Nanobody mutations against an Elusimicrobiota response regulatory domain

The most distinctive residue of this site is a loop isoleucine just past the target's last helix, a greasy side chain with charged neighbours. The target is a response regulatory domain-containing protein from unclassified Elusimicrobiota, possibly just one domain of it.

Target sequence: MPAPVYILIVDDDPMILDLMTATLESAGYRVTTATDAWQEVVQAQGLKIGLVISDIQMPGVGTGVDAVKHLRSLPTISPLLPVIFMTGLSLERAREMIPKDPKIRLIGKPLNFEELRVAIRELTGIDRPL

Starting nanobody: QVQLQESGGGLVQPGGSLRLSCAASGDNFSSYNVGWYRQAPGHQRELVAVKFPGGSTYYTESVKGRFTISRDNARKMVYLQMNSLKPEDTAVYYCNAENLAAALLEGEEGLYWGQGTQVTVSS

Predicted starting complex, target first:
């Protein structure tokens, strides 16, 4: 049997993690979480990850952008790993931080689940209400 | 299960051309994202080009205007035409196919790679 494939959510705010996990699991996705860029990498190595939803700015060393770059370089992870970045920055400012990439989307905080639904649809082809 | 087999690599002088081919097997080929990646020794694997089912394409900046990706859904083929080759294009080139809906919703394999074909550009 093939192993389950997860959405990895990365944010240092446990309320955001809980809300997003509940919402995405209710829509039928399998979800796992991490609280910083290092845990993001460690968590991904133990599971098959098909989509990352990550805060751009997290406490500690590195950013969500740096962590995703590292993840995509791992032999067990797709270099096409789709990513949705979340940001409290202006979208203009945040877009300067991320690479041009057809598999990256950017959404603002506070989270709008309709924007998340659209980003998931664009990256994965899945159209499920959230 | 999808299987991918590349061909067309080789040794070429700078300024030359090569055409890579990738033969796919399996169902639903037309619904997959298809692409080419490359990996040089000591470097990470990088995206070269992607062609989406709707026909849109993406090229990494270093190959724009020189490389062209195409696909033939009826014959289940993906191609990469490489013109004006440079020494920095030297790498193993990999064909890729991806179906994320199958992976995320059904827990099925949705990511496939070929074994790679070597392209060497040297004077």
């Amino acid at each position: 049997m093939p192993a389950p494939v997860y959405i990895l959510i990365v944010d240092d705010d446990p309320m955001i993690l809980d809300l997003m996990t509940a919402t995405l699991e209710s829509a039928g996705y399998r979800v796992t979480t991490a609280t910083d860029a290092w845990q993001e990498v460690v968590q991904a190595q133990g599971l098959k990850i098909g989509l990352v939803i990550s805060d751009i700015q997290m406490p500690g060393v590195g950013t969500g952008v740096d962590a995703v770059k590292h993840l995509r370089s791992l032999p067990t992870i797709s270099p096409l790993l789709p990513v949705i970045f979340m940001t409290g920055l202006s979208l203009e400012r945040a877009r300067e931080m991320i690479p041009k990439d057809p598999k990256i989307r950017l959404i603002g905080k506070p989270l709008n689940f309709e924007e998340l639904r659209v980003a998931i649809r664009e990256l994965t082809g899945i159209d499920r209400p959230l | 299960q999808v299987q991918l087999q590349e061909s067309g690599g080789g040794l070429v002088q700078p300024g030359g051309s090569l055409r890579l081919s990738c033969a796919a097997s399996g169902d639903n080929f037309s619904s997959y994202n298809v692409g080419w990646y490359r990996q040089a020794p000591g470097h990470q694997r990088e995206l070269v080009a992607v062609k989406f089912p709707g026909g849109s394409t993406y090229y990494t900046e270093s190959v724009k205007g020189r490389f062209t990706i195409s696909r033939d859904n009826a014959r289940k083929m993906v191609y990469l035409q490489m013109n004006s080759l440079k020494p920095e294009d030297t790498a193993v080139y990999y064909c890729n196919a991806e179906n994320l809906a199958a992976a995320l919703l059904e827990g099925e394999e949705g990511l496939y790679w070929g074994q790679g074909t070597q392209v060497t550009v040297s004077s």

All structures here are computed, so every effect on binding is a prediction too. Numbering is sequential along each chain, not an antibody scheme. Mutations are always in the nanobody, and the baseline is the best design so far. The starting design has no reliable placement on the target.

1. A101P, in CDR3, improves the modelled interface. The nanobody now docks convincingly, with the proline against target I126. Its ring offers nonpolar surface and restricts the backbone, either of which might help settle the loop. This becomes the baseline.

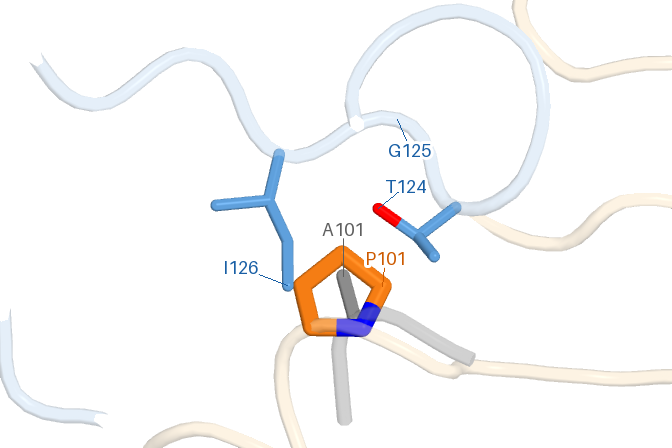
A101P near target T124, G125 and I126, with the old side chain gray, the new one orange and target residues blue. These views use one predicted model apiece and draw its polar contacts as dashes; the text counts only contacts that most of the models share.

2. P101S+A103Q+G107D+L111D scores below the baseline and has no dependable pose. In CDR3, P101, A103 and L111 lie against target I126, V5 and S78 respectively, while G107 grazes target P2, A3 and R30. All four replacements are more polar, which may be costly, but their effects cannot be separated.

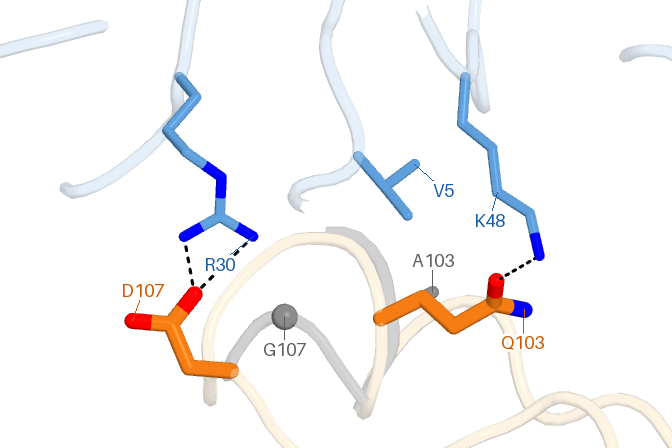
G107D and A103Q with target V5, R30 and K48.

3. With L104G, the modelled interaction gets much weaker. This CDR3 leucine nestles against target G50, T124 and I126, and without it the docking becomes uncertain. Glycine removes the side chain and loosens the backbone, so I read the leucine as a hydrophobic anchor.

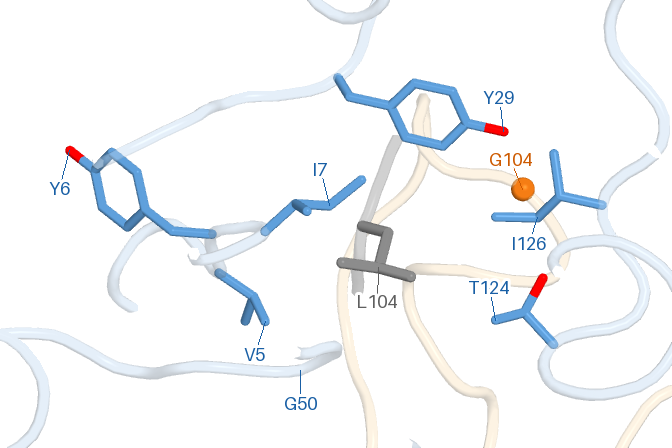
L104G laid onto the earlier pose, with target G50, T124 and I126.

4. P53Q+E108L makes the modelled interface deteriorate, leaving no clear binding mode. In the baseline, CDR2's P53 has no consistent partner and CDR3's E108 only brushes target P2. Such sparse contacts do not explain the result.

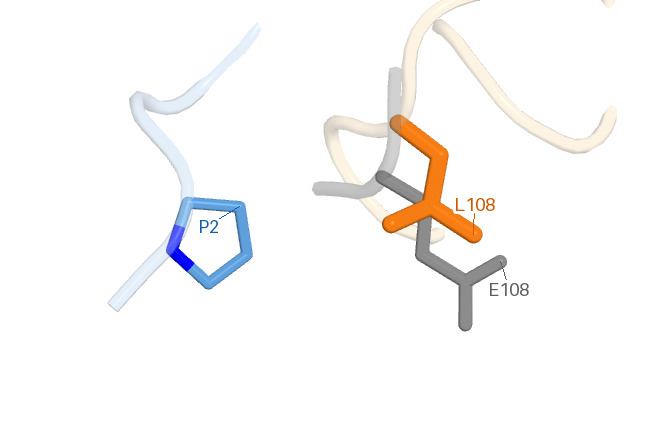
E108L beside target P2.

5. L100I+L104F+E106A+E109D scores far below the baseline and cannot be placed reliably. These CDR3 mutations reshape L100, which rests on target T124, and enlarge the L104 anchor. They also remove E106's slight touch on target R30 and shorten E109, which forms a salt bridge with target K48. Even similar side chains may upset a close fit, though no single culprit emerges.

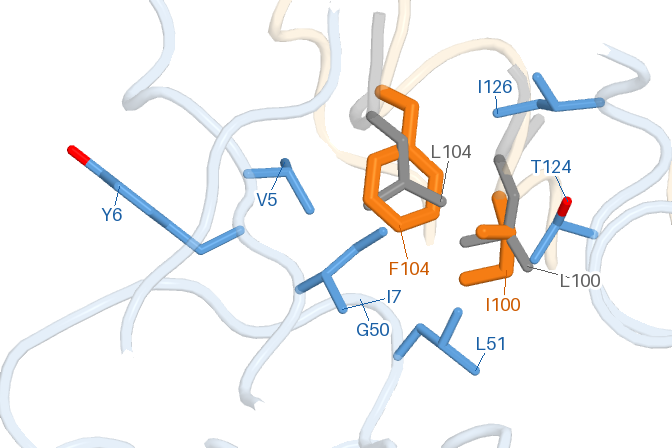
L104F and L100I with target V5, G50, T124 and I126.

6. For L100Y+A103M+L104V+L105W, the modelled interaction gets weaker and the pose is in doubt. Besides the contacts at nanobody positions 100, 103 and 104, this alters CDR3's L105, which lies against target Y29, I126 and R128. The replacements are largely hydrophobic, suggesting that shape matters as well as greasiness.

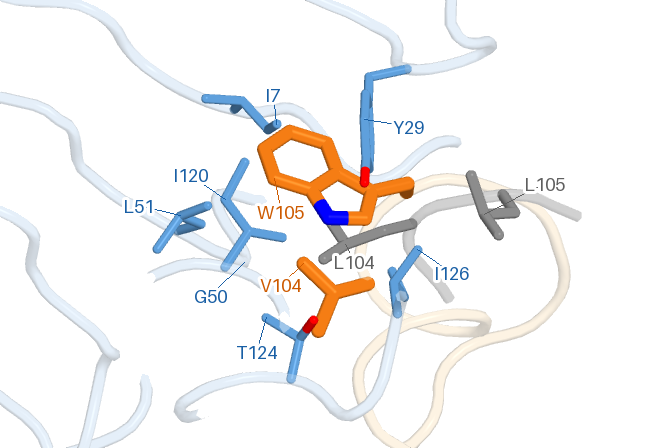
L105W and L104V laid onto the earlier pose, with target Y29, G50 and I126.

7. P53Q+P101Q scores below the baseline, with no trustworthy docking. Only P101 has a steady partner in the baseline, target I126. Losing two prolines may loosen both loops, but neither mutation is tested alone here.

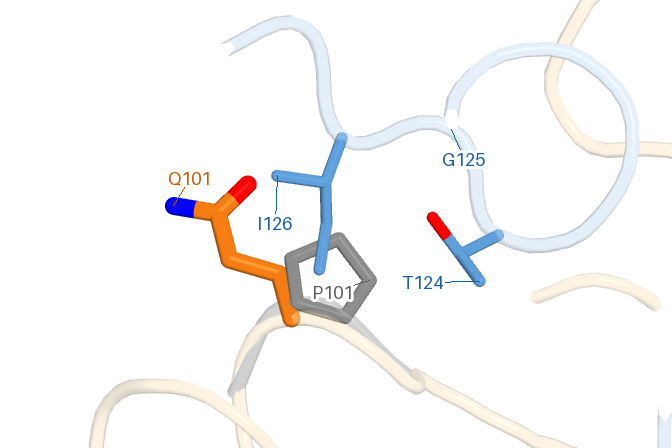
P101Q near target T124, G125 and I126.

8. With F52L+P101Q+A103Q+E108L, the modelled interface improves. In CDR2, F52 touches target P102 and K103, whereas leucine keeps only K103. Nanobody Q101 and Q103 retain the contacts with target I126 and V5, L108 still skims target P2, and L104 leaves target T124. These contacts offer no obvious reason for the gain. F52L is the only mutation not already seen in a losing mutant, but it is not isolated, so all four share the credit and carry forward.

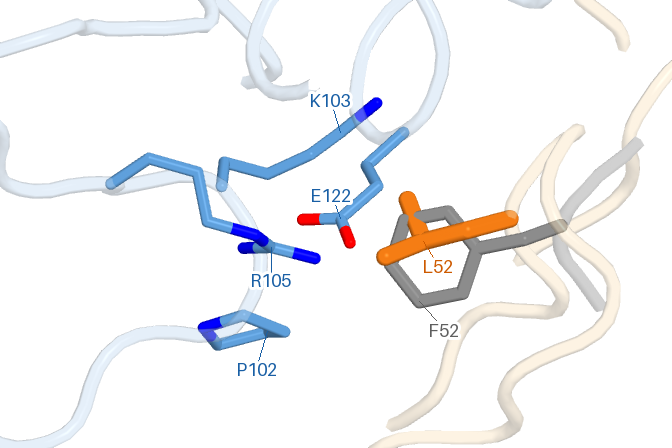
F52L with target P102, K103, R105 and E122.

9. Q101W+L104F sends the score far below the new baseline, and the docking turns unreliable. Nanobody Q101 and L104 both meet target I126, with L104 also reaching target V5 and G50. Two aromatic rings may be too much bulk around one isoleucine.

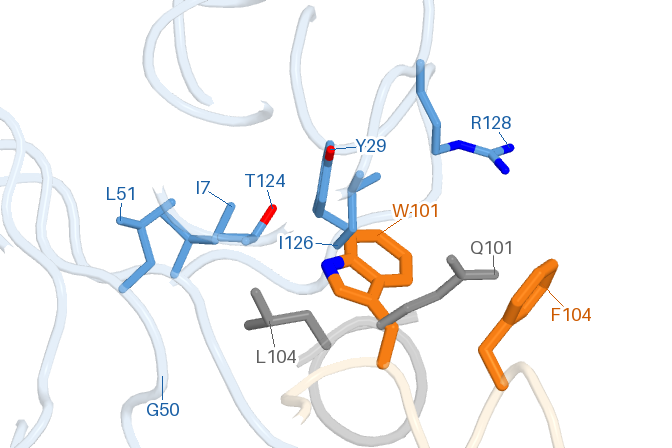
L104F and Q101W laid onto the earlier pose, with target Y29, G50 and I126.

10. P53Q on its own makes the modelled interaction weaker. In this baseline the proline sits against target L123, T124 and G125, where the helix ends, while glutamine only grazes T124. A compact, rigid ring probably suits that surface better than a flexible polar chain.

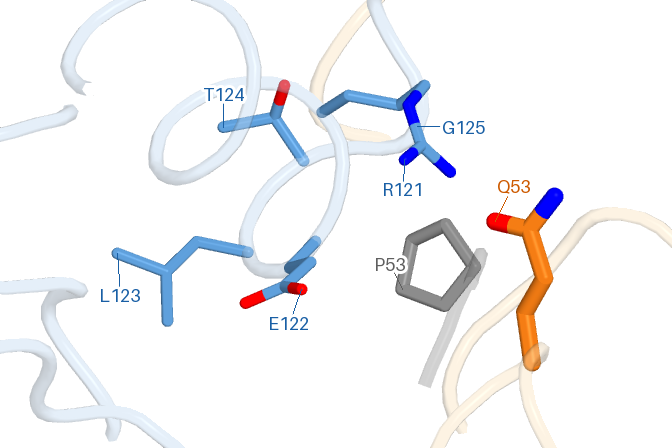
P53Q beside target L123, T124 and G125.

11. G54L greatly improves the modelled interface. The CDR2 glycine hardly reaches target E122, but leucine lies against both R121 and E122 on the helix. Although these residues have charged tips, their stems are hydrocarbon, which likely gives leucine something to cover. This is the new baseline.

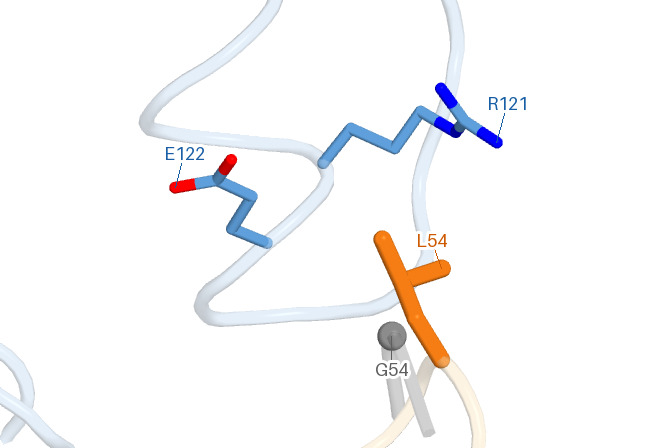
G54L with target R121 and E122.

12. Under L104Y+L105W+L108V+L111S, the modelled interface deteriorates sharply and no firm pose remains. L104 covers target V5, G50 and I126, and L105 covers target G28, Y29, I126 and R128. The other two leucines make only glancing contacts, so crowding by the new rings is my unproven guess.

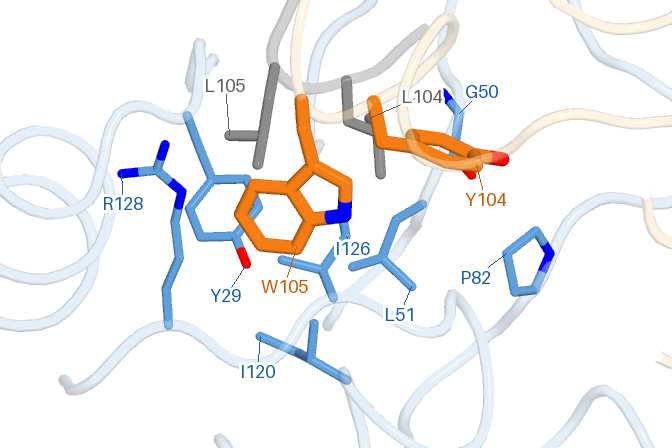
L104Y and L105W laid onto the earlier pose, with target Y29, G50, I126 and R128.

13. E98W+G107Y scores far below the baseline, and its placement is uncertain. CDR3's E98 forms a salt bridge with target K103, which tryptophan cannot replace. G107 only brushes target P2, but tyrosine could restrict the loop's shape. Either change might be responsible.

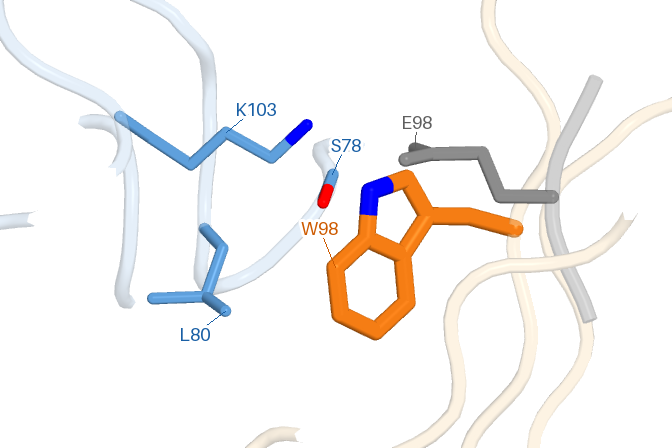
E98W with target S78, L80 and K103.

14. L54T leaves the modelled interaction much weaker. Threonine keeps neither of leucine's contacts with target R121 and E122, and neighbouring P53 comes off target T124. Together with the glycine result, this suggests that position 54 needs nonpolar reach.

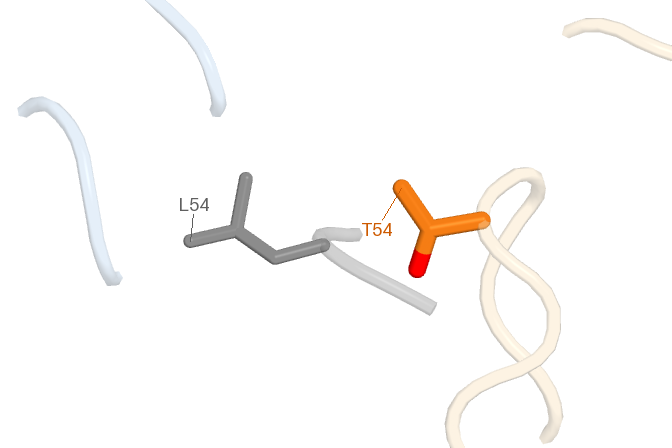
L54T with the old nanobody laid onto the new pose and no target residue close enough to draw.

15. L52F+P53S+L54G+Q101A scores far below the baseline. Nanobody positions 53 and 54 lose their hold on the target helix, position 52 trades target P102 for K103, and A101 still touches target I126. CDR3 shifts too, gaining contacts with target P82 and T124 but losing others with V5, G28 and P2. Undoing G54L probably contributes, given its effect alone.

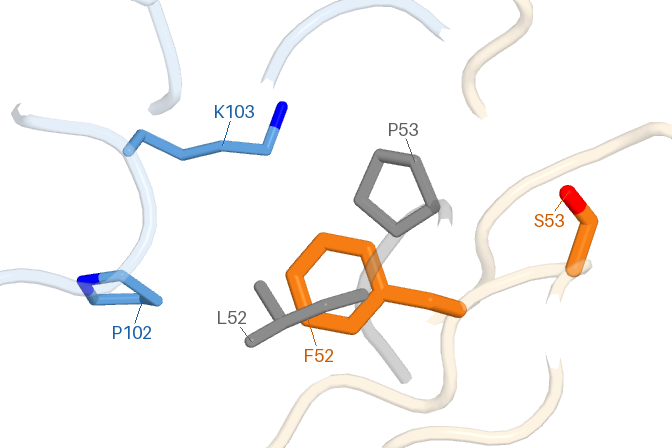
P53S and L52F with target P102 and K103, the old nanobody laid onto the new pose.

16. With Y58T+L105E+E109N+L111Y, the modelled interface deteriorates badly and the pose becomes doubtful. In the baseline, CDR2's Y58 rests on target P102 and E109 on target P2, while L111 skims target S78 and L80. Replacing L105 would put a charge beside target Y29 and I126, a plausible penalty despite nearby R128, but it is one mutation among four.

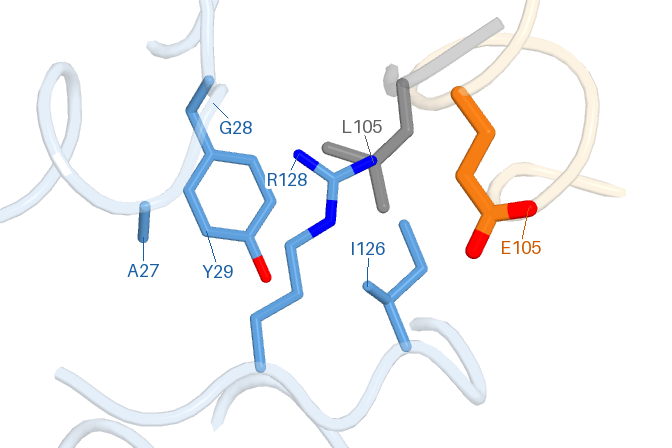
L105E with target G28, Y29, I126 and R128.

17. N33E+A102R makes the modelled interaction stronger. In CDR1, N33 has no regular partner, whereas E33 forms a salt bridge with target K103 as nanobody E98 gives up its own. L52 also gains target K103 and L100 gains target G50, although framework K64 now sits near the like-charged target K100. CDR3 position 102 makes no steady contact before or after. The relocated bridge is an appealing explanation, but the arginine could act indirectly. Both mutations join the baseline.

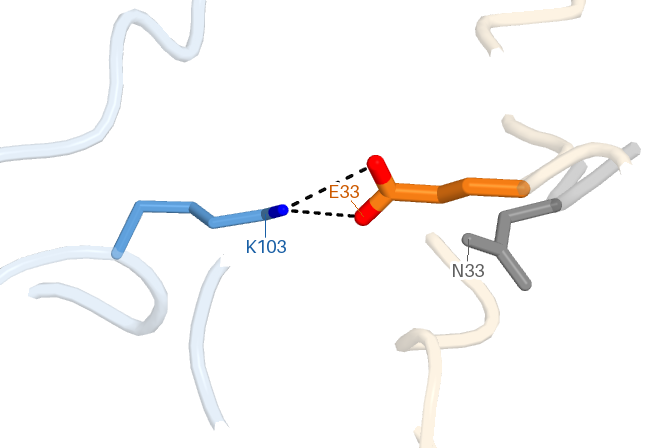
N33E with target K103.

18. L100T drops the score far below the baseline. Leucine spans target G50, P82 and T124, while threonine retains only T124. Nanobody L104, L105 and E109 also lose target Y29, G28 and P2 respectively, so this leucine seems to help seat the whole CDR3 loop.

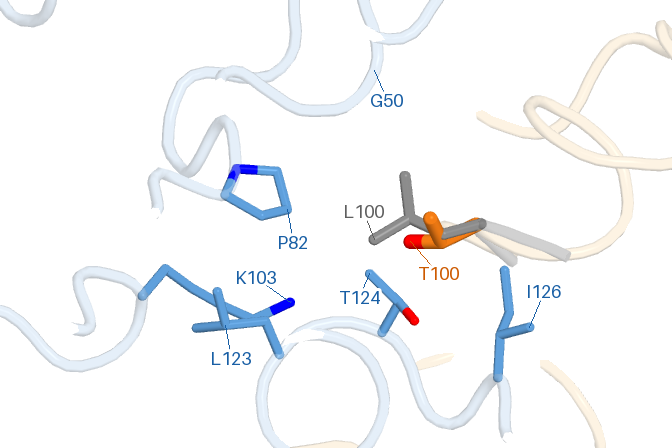
L100T with target G50, P82 and T124.

The best design is mutant 17, which scores far above the start and has a confidently predicted interface. It carries N33E+F52L+G54L+A101Q+A102R+A103Q+E108L.

Final sequence: QVQLQESGGGLVQPGGSLRLSCAASGDNFSSYEVGWYRQAPGHQRELVAVKLPLGSTYYTESVKGRFTISRDNARKMVYLQMNSLKPEDTAVYYCNAENLQRQLLEGLEGLYWGQGTQVTVSS

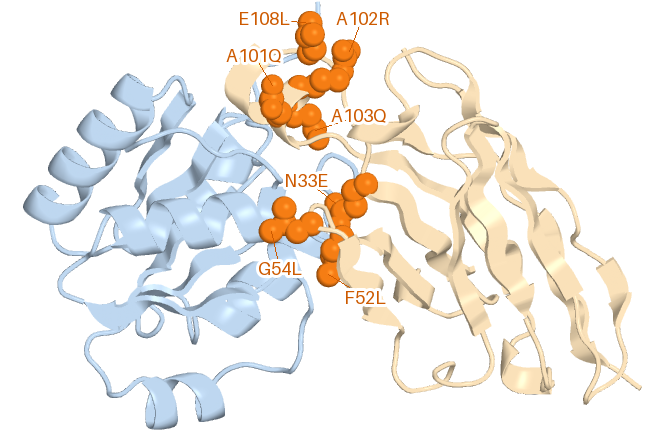
The final complex, with the target pale blue, the nanobody pale orange and side chains that differ from the start as orange spheres.

For this target, the predictions favor leucines at nanobody positions 100 and 104, covering the patch around target G50, P82, T124 and I126. They also favor P53 and L54 against the end of the target helix. Single mutations support all four. L105 against target Y29 and I126 looks worth keeping, as does an acidic partner for target K103, though that evidence comes from combined mutations. Framework Y37, L47 and W113 add nonpolar contact with target P79 and L80, but remain untested.

The models argue against shrinking the leucines at 54, 100 or 104 to glycine or threonine where tried, and against glutamine at 53. More tentatively, avoid large aromatics at nanobody positions 104 and 105, where every mutant carrying one scores below its baseline.